The target is a NUDIX domain-containing protein from Bacteria candidate phyla.

Target sequence: MGKLPGIFNVAVEAVIVKNGKVLITQRSFERSHAPGEWEIITGRVDQGETFEEALKREVKEEVNLVVEPLQPFNTFHFFRGPEKAEHLGVSFLCEYVSGEIALNDKEQIAYKWTTPKAALSLIKDISIINSIHKLEEII

Starting minibinder sequence: METEEERKARLERIEFLTQLFYQFGFSLGSRKTQRKIIQLLQDRGELEAMYQVLKKKYEAATDPKKREILKKAMEFVKENM

Predicted starting complex, target first:
Amino acid sequence: MGKLPGIFNVAVEAVIVKNGKVLITQRSFERSHAPGEWEIITGRVDQGETFEEALKREVKEEVNLVVEPLQPFNTFHFFRGPEKAEHLGVSFLCEYVSGEIALNDKEQIAYKWTTPKAALSLIKDISIINSIHKLEEII
Amino acid sequence: METEEERKARLERIEFLTQLFYQFGFSLGSRKTQRKIIQLLQDRGELEAMYQVLKKKYEAATDPKKREILKKAMEFVKENM
Repeated sequence: MGKLPGIFNVAVEAVIVKNGKVLITQRSFERSHAPGEWEIITGRVDQGETFEEALKREVKEEVNLVVEPLQPFNTFHFFRGPEKAEHLGVSFLCEYVSGEIALNDKEQIAYKWTTPKAALSLIKDISIINSIHKLEEII
Repeated sequence: METEEERKARLERIEFLTQLFYQFGFSLGSRKTQRKIIQLLQDRGELEAMYQVLKKKYEAATDPKKREILKKAMEFVKENM
């Protein structure tokens, strides 16, 4: 038997910009992966969704904002969960449109609108750091 | 009445979206992204401000390729005004 066809989950990362600043959020300490760590909103694409639909849904669910996905600018790859499910992901630059932040407190406990440079002082995840560096090349 | 902080934030947003418009739309990009940016600024009555940002960049640019990109961006915005 040769190499099996790959089965991948699909992820999106919503890099939300408002007035030149990006939104970062802090994971709830109750979460199994990376509790209490600062991150950029990510989520899985559900069957039947486009990337943009998933981005809008995840942002609305996690922080209650309306955004417009403008441009993909990065890709990433990771394994997650007890089965080490393989994921491929796409980072999108998203413009804030409207809304007031209301955190889904099961998932996120804090947020900051901050510069990309300042975000790097809080973010530990290598994949997210890479996304921020690539964001800096374009904004 | 708009505060000075609000005015500064609004102008910075226009500058940012205008930068993305010509950077991604003509240099790297997708017509879809350009149309989204036009719609975002048009919804707030900001296309004239966008045009003036592009004009300022065109007047400052010396690279012929950059000047052509900016000229085409100005034309595209004007067609939507």

All structures and binding outcomes here are computed predictions, and none has been measured experimentally.

The first candidate combines p.Glu12Leu and p.Phe24Leu, both in binder helix 1, and is predicted to be neutral. Position 12 only grazes target Asn19 with either side chain. Leu24 keeps the phenylalanine's contact with target Gln71 but loses Ile138. Binder Phe16 and Leu20 gain contacts with target Leu93 and Leu70, respectively, which may compensate. The parent sequence is unchanged.

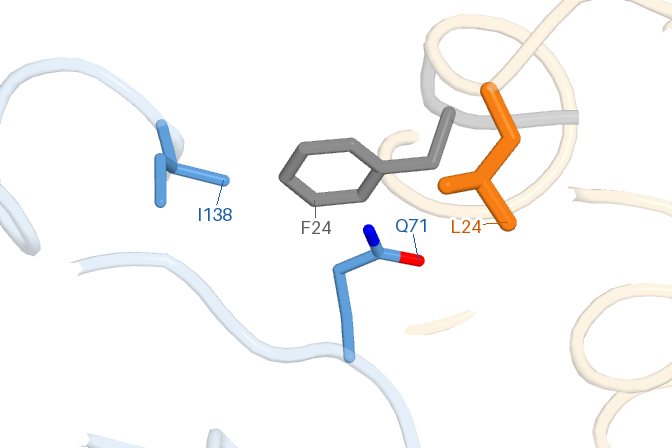
The p.Phe24Leu swap beside target Gln71 and Ile138, with the old side chain in gray, the new one in orange and target residues in blue. Only one of the repeated predictions is pictured each time, with dashes for its possible hydrogen bonds; the description keeps to bonds found in a majority of the models.

With p.Leu17Asn, the modelled interface deteriorates sharply. In the parent, this helix 1 leucine rests against target Glu95, whereas the candidate cannot be placed reliably on the target. A shorter, polar side chain probably makes a poor cover for the aliphatic stem of the glutamate. Leu17 stays.

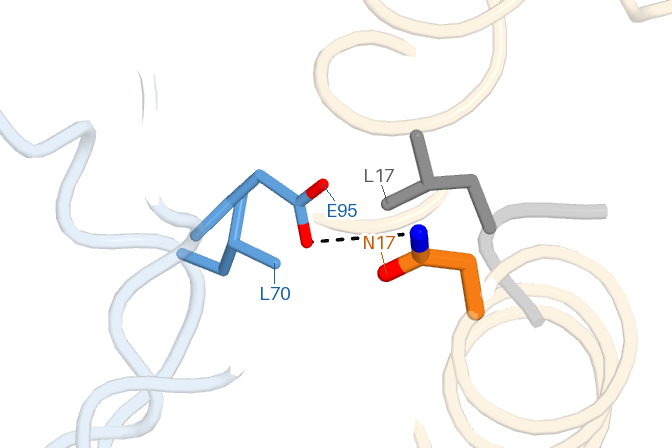
The p.Leu17Asn swap near target Leu70 and Glu95.

The pairing of p.Phe24Leu with p.Thr33Trp is strongly disfavored by the calculation and is dropped. No dependable binding mode emerges. Thr33, in binder helix 2, normally lies against target Leu70 and hydrogen bonds to its backbone and to Gln71. Tryptophan removes the hydroxyl and adds considerable bulk. Since Leu24 is tolerated in the first candidate, Trp33 is the likelier cause, although it is not tested alone.

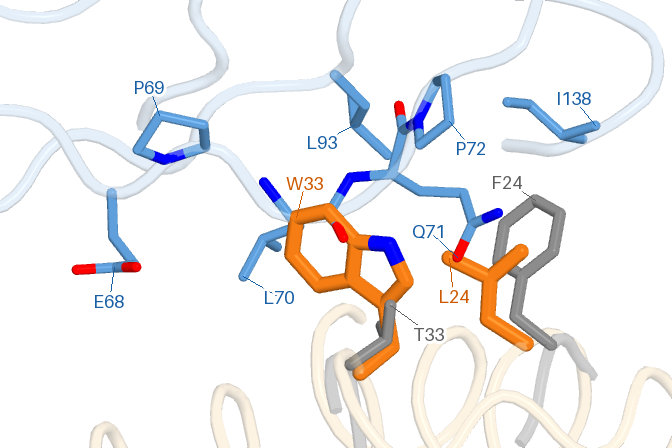
The p.Phe24Leu and p.Thr33Trp swaps, overlaid on the parent's pose, near target Leu70, Gln71, Leu93 and Ile138.

The swap p.Leu20Val is predicted to stabilize the complex. Leu20, in helix 1, sits against target Leu93, while the shorter valine only brushes Gln71, Leu93 and Ile138. Elsewhere, binder Glu12, Arg13 and Phe16 settle against target Asn19, Glu95 and Leu70, respectively, though binder Leu40 leaves Glu95. The smaller side chain may let the rest of the helix seat more closely. This candidate becomes the parent sequence.

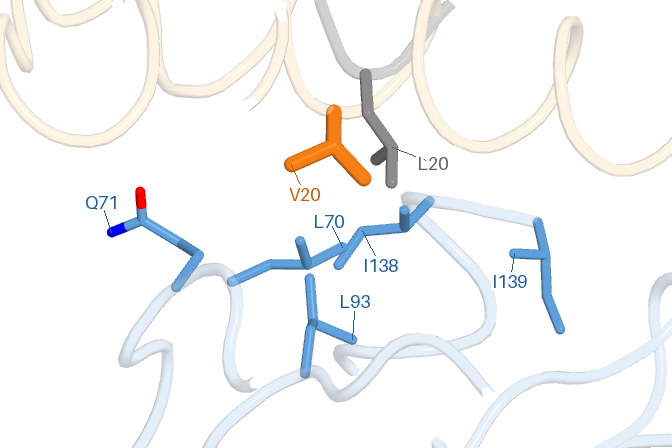
The p.Leu20Val swap among target Leu70, Gln71, Leu93, Ile138 and Ile139.

A candidate carrying p.Val20Leu and p.Gln23Leu is expected to be a much weaker binder. In the parent, both helix 1 residues make only glancing contacts, Gln23 with target Glu137 and Ile138, yet the candidate has no reliable placement. It differs from the starting design only at position 23, which implicates Leu23. In that design Gln23 hydrogen bonds to the backbone of target Ile138, something a leucine side chain cannot do. Neither swap is kept.

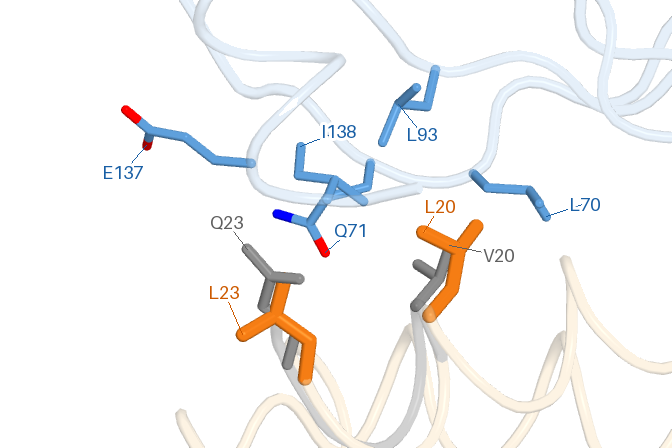
The p.Val20Leu and p.Gln23Leu swaps near target Leu93, Glu137 and Ile138.

When p.Glu12His and p.Asp43Asn are introduced together, the modelled interface improves. His12 lies against target Asn19 as the glutamate does, and position 43, in helix 2, has no lasting target contact in either form. Binder Arg44 gains a salt bridge with target Glu95, while binder Lys36 loses its bridge to Glu52. Removing two negative charges may suit this glutamate-rich surface, but neither swap can be credited separately. Both enter the parent sequence.

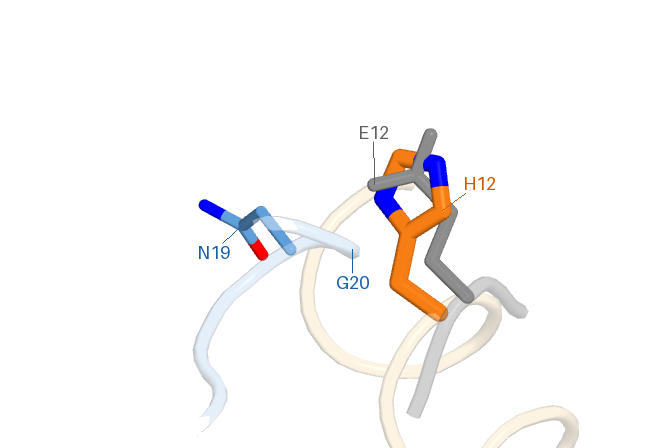
The p.Glu12His swap beside target Asn19 and Gly20.

Combining p.Leu17Tyr with p.Gln23Met is predicted to be deleterious. Tyr17 retains the leucine's contacts with target Leu70 and Glu95, and Met23 skims Glu137 but no longer Ile138. The clearer losses are in helix 2, where Lys36 stops resting on target Glu68 and Leu70 and Arg44 loses its salt bridge to Glu95. The larger ring could be displacing that helix, though Met23 may also contribute. The parent is retained.

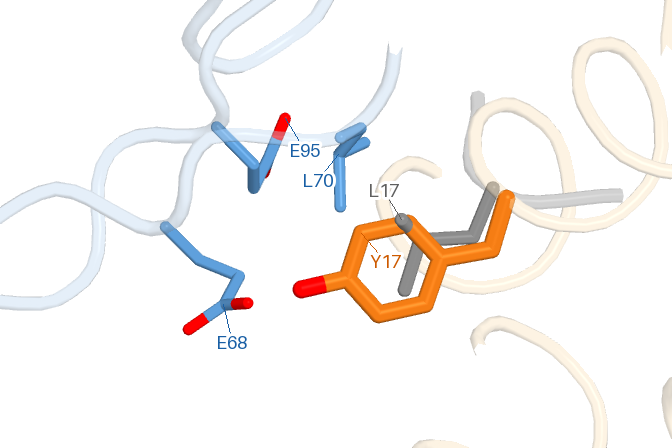
The p.Leu17Tyr swap near target Glu68, Leu70 and Glu95.

Together, p.Phe24Leu and p.Arg44Ala are predicted to destabilize the complex severely. In the current parent, Phe24 nestles among target Gln71, Phe73, Leu93 and Ile138, and Arg44 in helix 2 pairs with Glu95. The candidate shrinks the first side chain and removes the charge of the second, and its position on the target becomes uncertain. Either change could be responsible, and both are discarded.

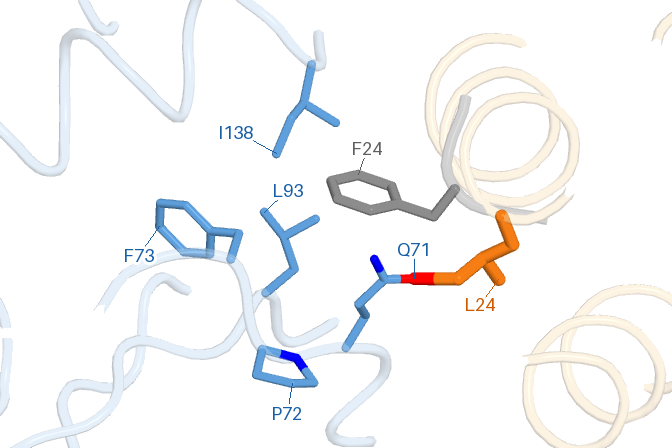
The p.Phe24Leu swap among target Gln71, Pro72, Phe73, Leu93 and Ile138.

The calculation strongly favors the candidate with p.His12Ala and p.Leu41Ala. Ala12 still touches target Asn19, and position 41, in helix 2, has no steady target contact before or after. Binder Ala9 now also meets Asn19, Arg13 hydrogen bonds to it, and Phe16 reaches target Ile138. In exchange, binder Arg13, Leu17 and Lys36 give up nonpolar contacts with target Glu95, Leu70 and Glu68, respectively. A small residue at 12 may let helix 1 approach the Asn19 loop, but an indirect effect of Ala41 cannot be excluded. This is the new parent sequence.

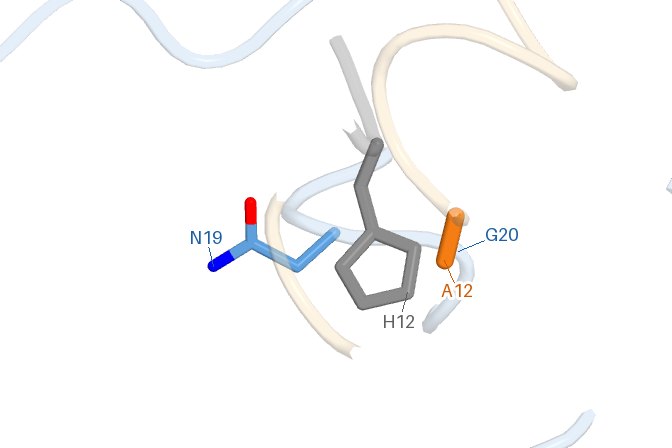
The p.His12Ala swap next to target Asn19 and Gly20.

For p.Ala9Gly, early in helix 1, the predicted effect is neutral. Without the methyl group, position 9 only grazes target Asn19. Binder Ala12 also loses its contact there, while Arg13 regains one with target Glu95. The methyl contact seems dispensable, but glycine offers no advantage, so Ala9 remains.

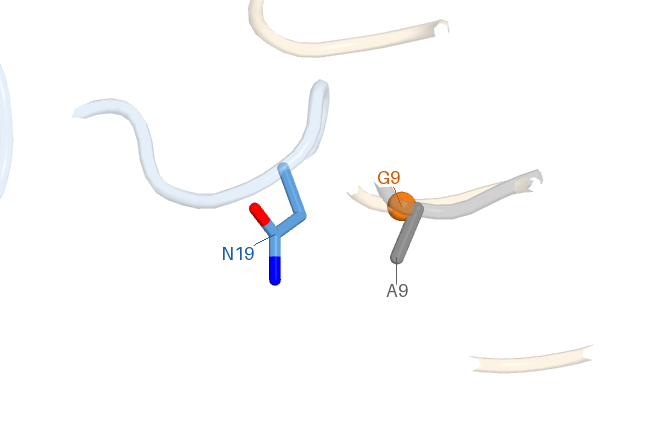
The p.Ala9Gly swap beside target Asn19.

The double swap p.Arg13Gln and p.Phe24His makes the modelled interface deteriorate markedly. Arg13 hydrogen bonds to target Asn19, whereas Gln13 bonds to the backbone of target Val17, Asn19 and Gly20 and to Glu95. His24 trades the phenylalanine's broad packing for a hydrogen bond to target Gln71, and binder Thr33 loses its own bond to that residue. The added polar contacts apparently do not make up for the lost hydrophobic burial, though the two effects are not separated. The parent stands.

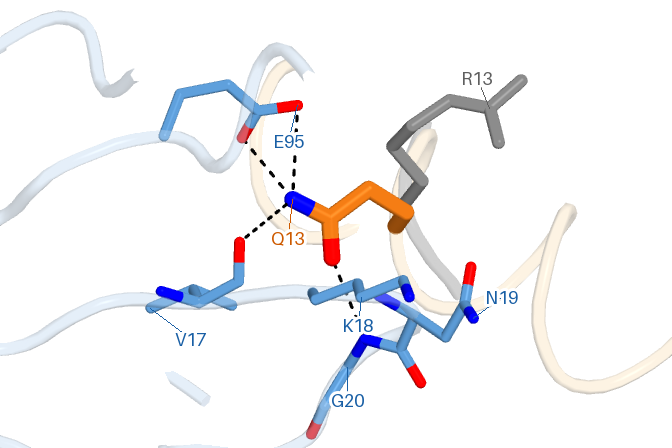
The p.Arg13Gln swap among target Val17, Lys18, Asn19, Gly20 and Glu95.

On its own, p.Phe24Ile is predicted to be highly deleterious. Isoleucine keeps target Gln71 and Ile138 but misses Phe73 and Leu93. Binder Phe16 and Gln19 also lose their packing against target Ile138, and new hydrogen bonds from binder Gln19 and Ser30 do not rescue the candidate. Hydrophobicity alone seems insufficient in this parent, where the ring's reach and flat shape probably matter. Phe24 is retained.

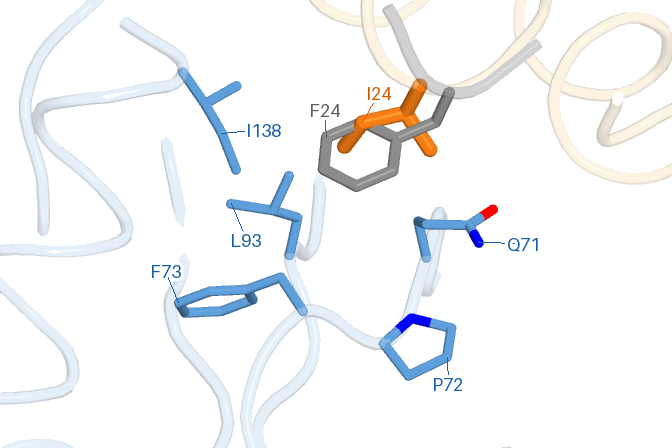
The p.Phe24Ile swap among target Gln71, Pro72, Phe73, Leu93 and Ile138.

Adding p.Arg13Trp and p.Leu40Phe gives what is expected to be a far weaker binder. The parent's Arg13 bonds to target Asn19, and its Leu40, in helix 2, leans on Glu95. With large aromatic residues at both sites, no trustworthy arrangement of the complex is found. Crowding near Glu95 or the loss of a positive charge could explain this. Neither swap is carried forward.

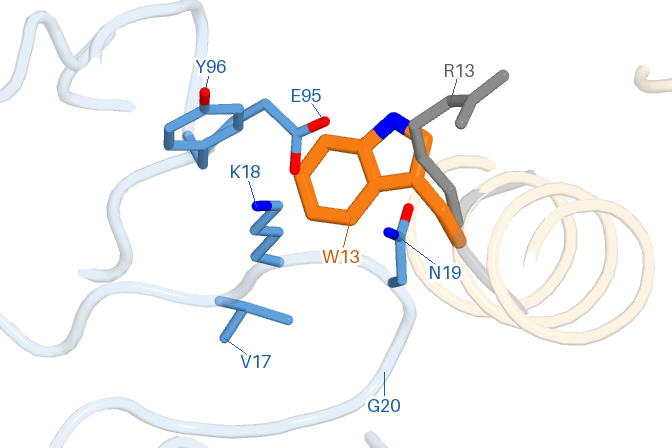
The p.Arg13Trp swap, overlaid on the parent's pose, near target Val17, Asn19, Glu95 and Tyr96.

The calculation is essentially indifferent to p.Ile37Val in helix 2. Ile37 makes only marginal contact with target Leu70 and valine makes no steady contact, while binder Val20 picks up Leu70. Position 37 appears peripheral to the interface, and the parent keeps its isoleucine.

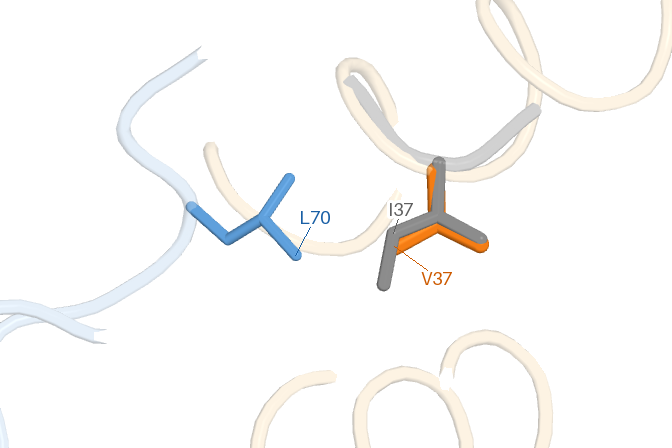
The p.Ile37Val swap near target Leu70.

The combination of p.Ala9Glu and p.Phe24Ile is heavily disfavored by the calculation. Glu9 touches target Asn19 as alanine does. Ile24 again fails to reach target Phe73 and Leu93, and binder Phe16 again loses Ile138. Because Ile24 alone produces a large predicted loss, this candidate says little about Glu9. It is set aside.

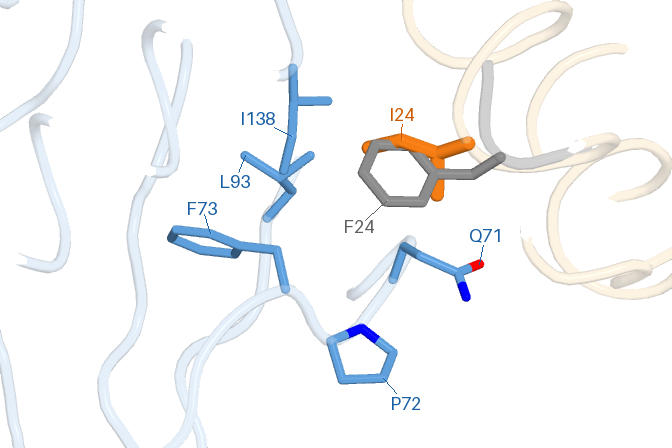
The p.Phe24Ile swap with target Gln71, Pro72, Phe73, Leu93 and Ile138 around it.

With p.Arg13Lys, the complex is predicted to be less stable. Lysine keeps the charge but abandons target Asn19, lying instead against Tyr96 and hydrogen bonding to the backbone of Val97. Binder Ala9 loses target Asn19, Phe16 loses Ile138, and Lys32 loses its salt bridge to Glu52, despite some new contacts along helix 1. Arginine's guanidinium group may hold the helix at the Asn19 loop in a way that charge alone does not. Arg13 stays.

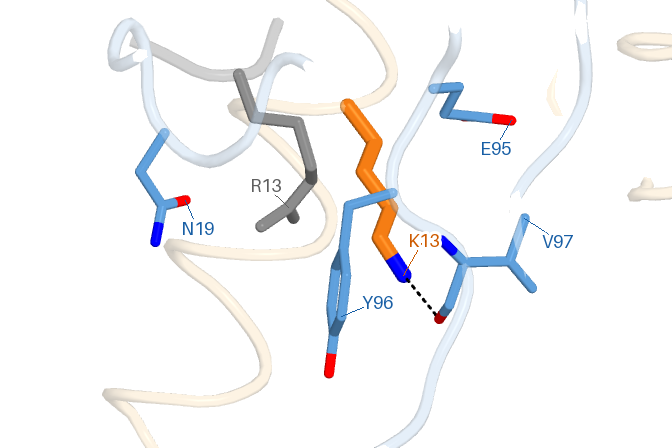
The p.Arg13Lys swap near target Asn19, Glu95, Tyr96 and Val97.

The best design overall is the parent sequence established by p.His12Ala and p.Leu41Ala. Relative to the start, it carries p.Glu12Ala, p.Leu20Val, p.Leu41Ala and p.Asp43Asn. Its interface is modelled with confidence, and it is expected to be a much stronger binder.

Final sequence: METEEERKARLARIEFLTQVFYQFGFSLGSRKTQRKIIQLAQNRGELEAMYQVLKKKYEAATDPKKREILKKAMEFVKENM

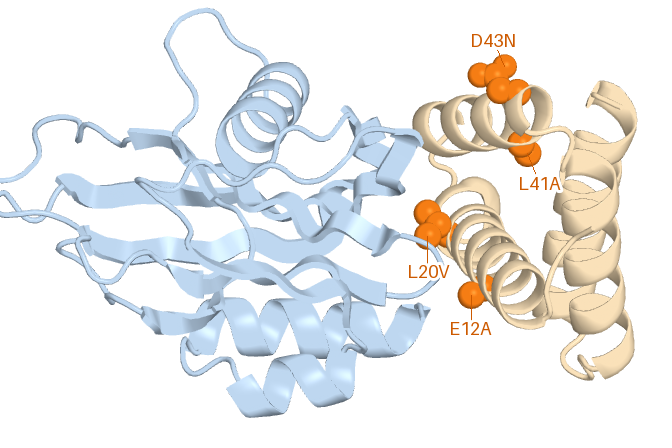
The final complex, with the target in pale blue, the binder in pale orange and the side chains that differ from the start as orange spheres.

Against this target, the predictions favor a hydrophobic face on binder helix 1. It has an aromatic Phe24 among target Gln71, Phe73, Leu93 and Ile138, a compact Val20 against Leu93, and Leu17 over Glu95. Binder Phe16, never varied, covers target Val17, Leu70, Ile138 and Ile139. At the target's Asn19 loop, the favored arrangement is a hydrogen-bonding Arg13 with small residues at 9 and 12, and at the other end of the face a polar Gln23 is preferred.

On helix 2, the favored design uses Thr33 to hydrogen bond to target Gln71 and the Leu70 backbone, and Leu40 to lean on Glu95. Positive side chains meet the target's glutamates: Lys32 pairs with Glu52, Lys36 with Glu52 and Glu68, and Arg44 with Glu95, although none is tested alone. Positions 9 and 37 tolerate trimming.

The predictions argue against isoleucine at 24, asparagine at 17, lysine at 13 and leucine at 23. Large aromatics at 13, 17, 33 or 40, histidine at 24 and alanine at 44 also appear only in disfavored candidates, but always alongside another swap, so the case against each is less certain.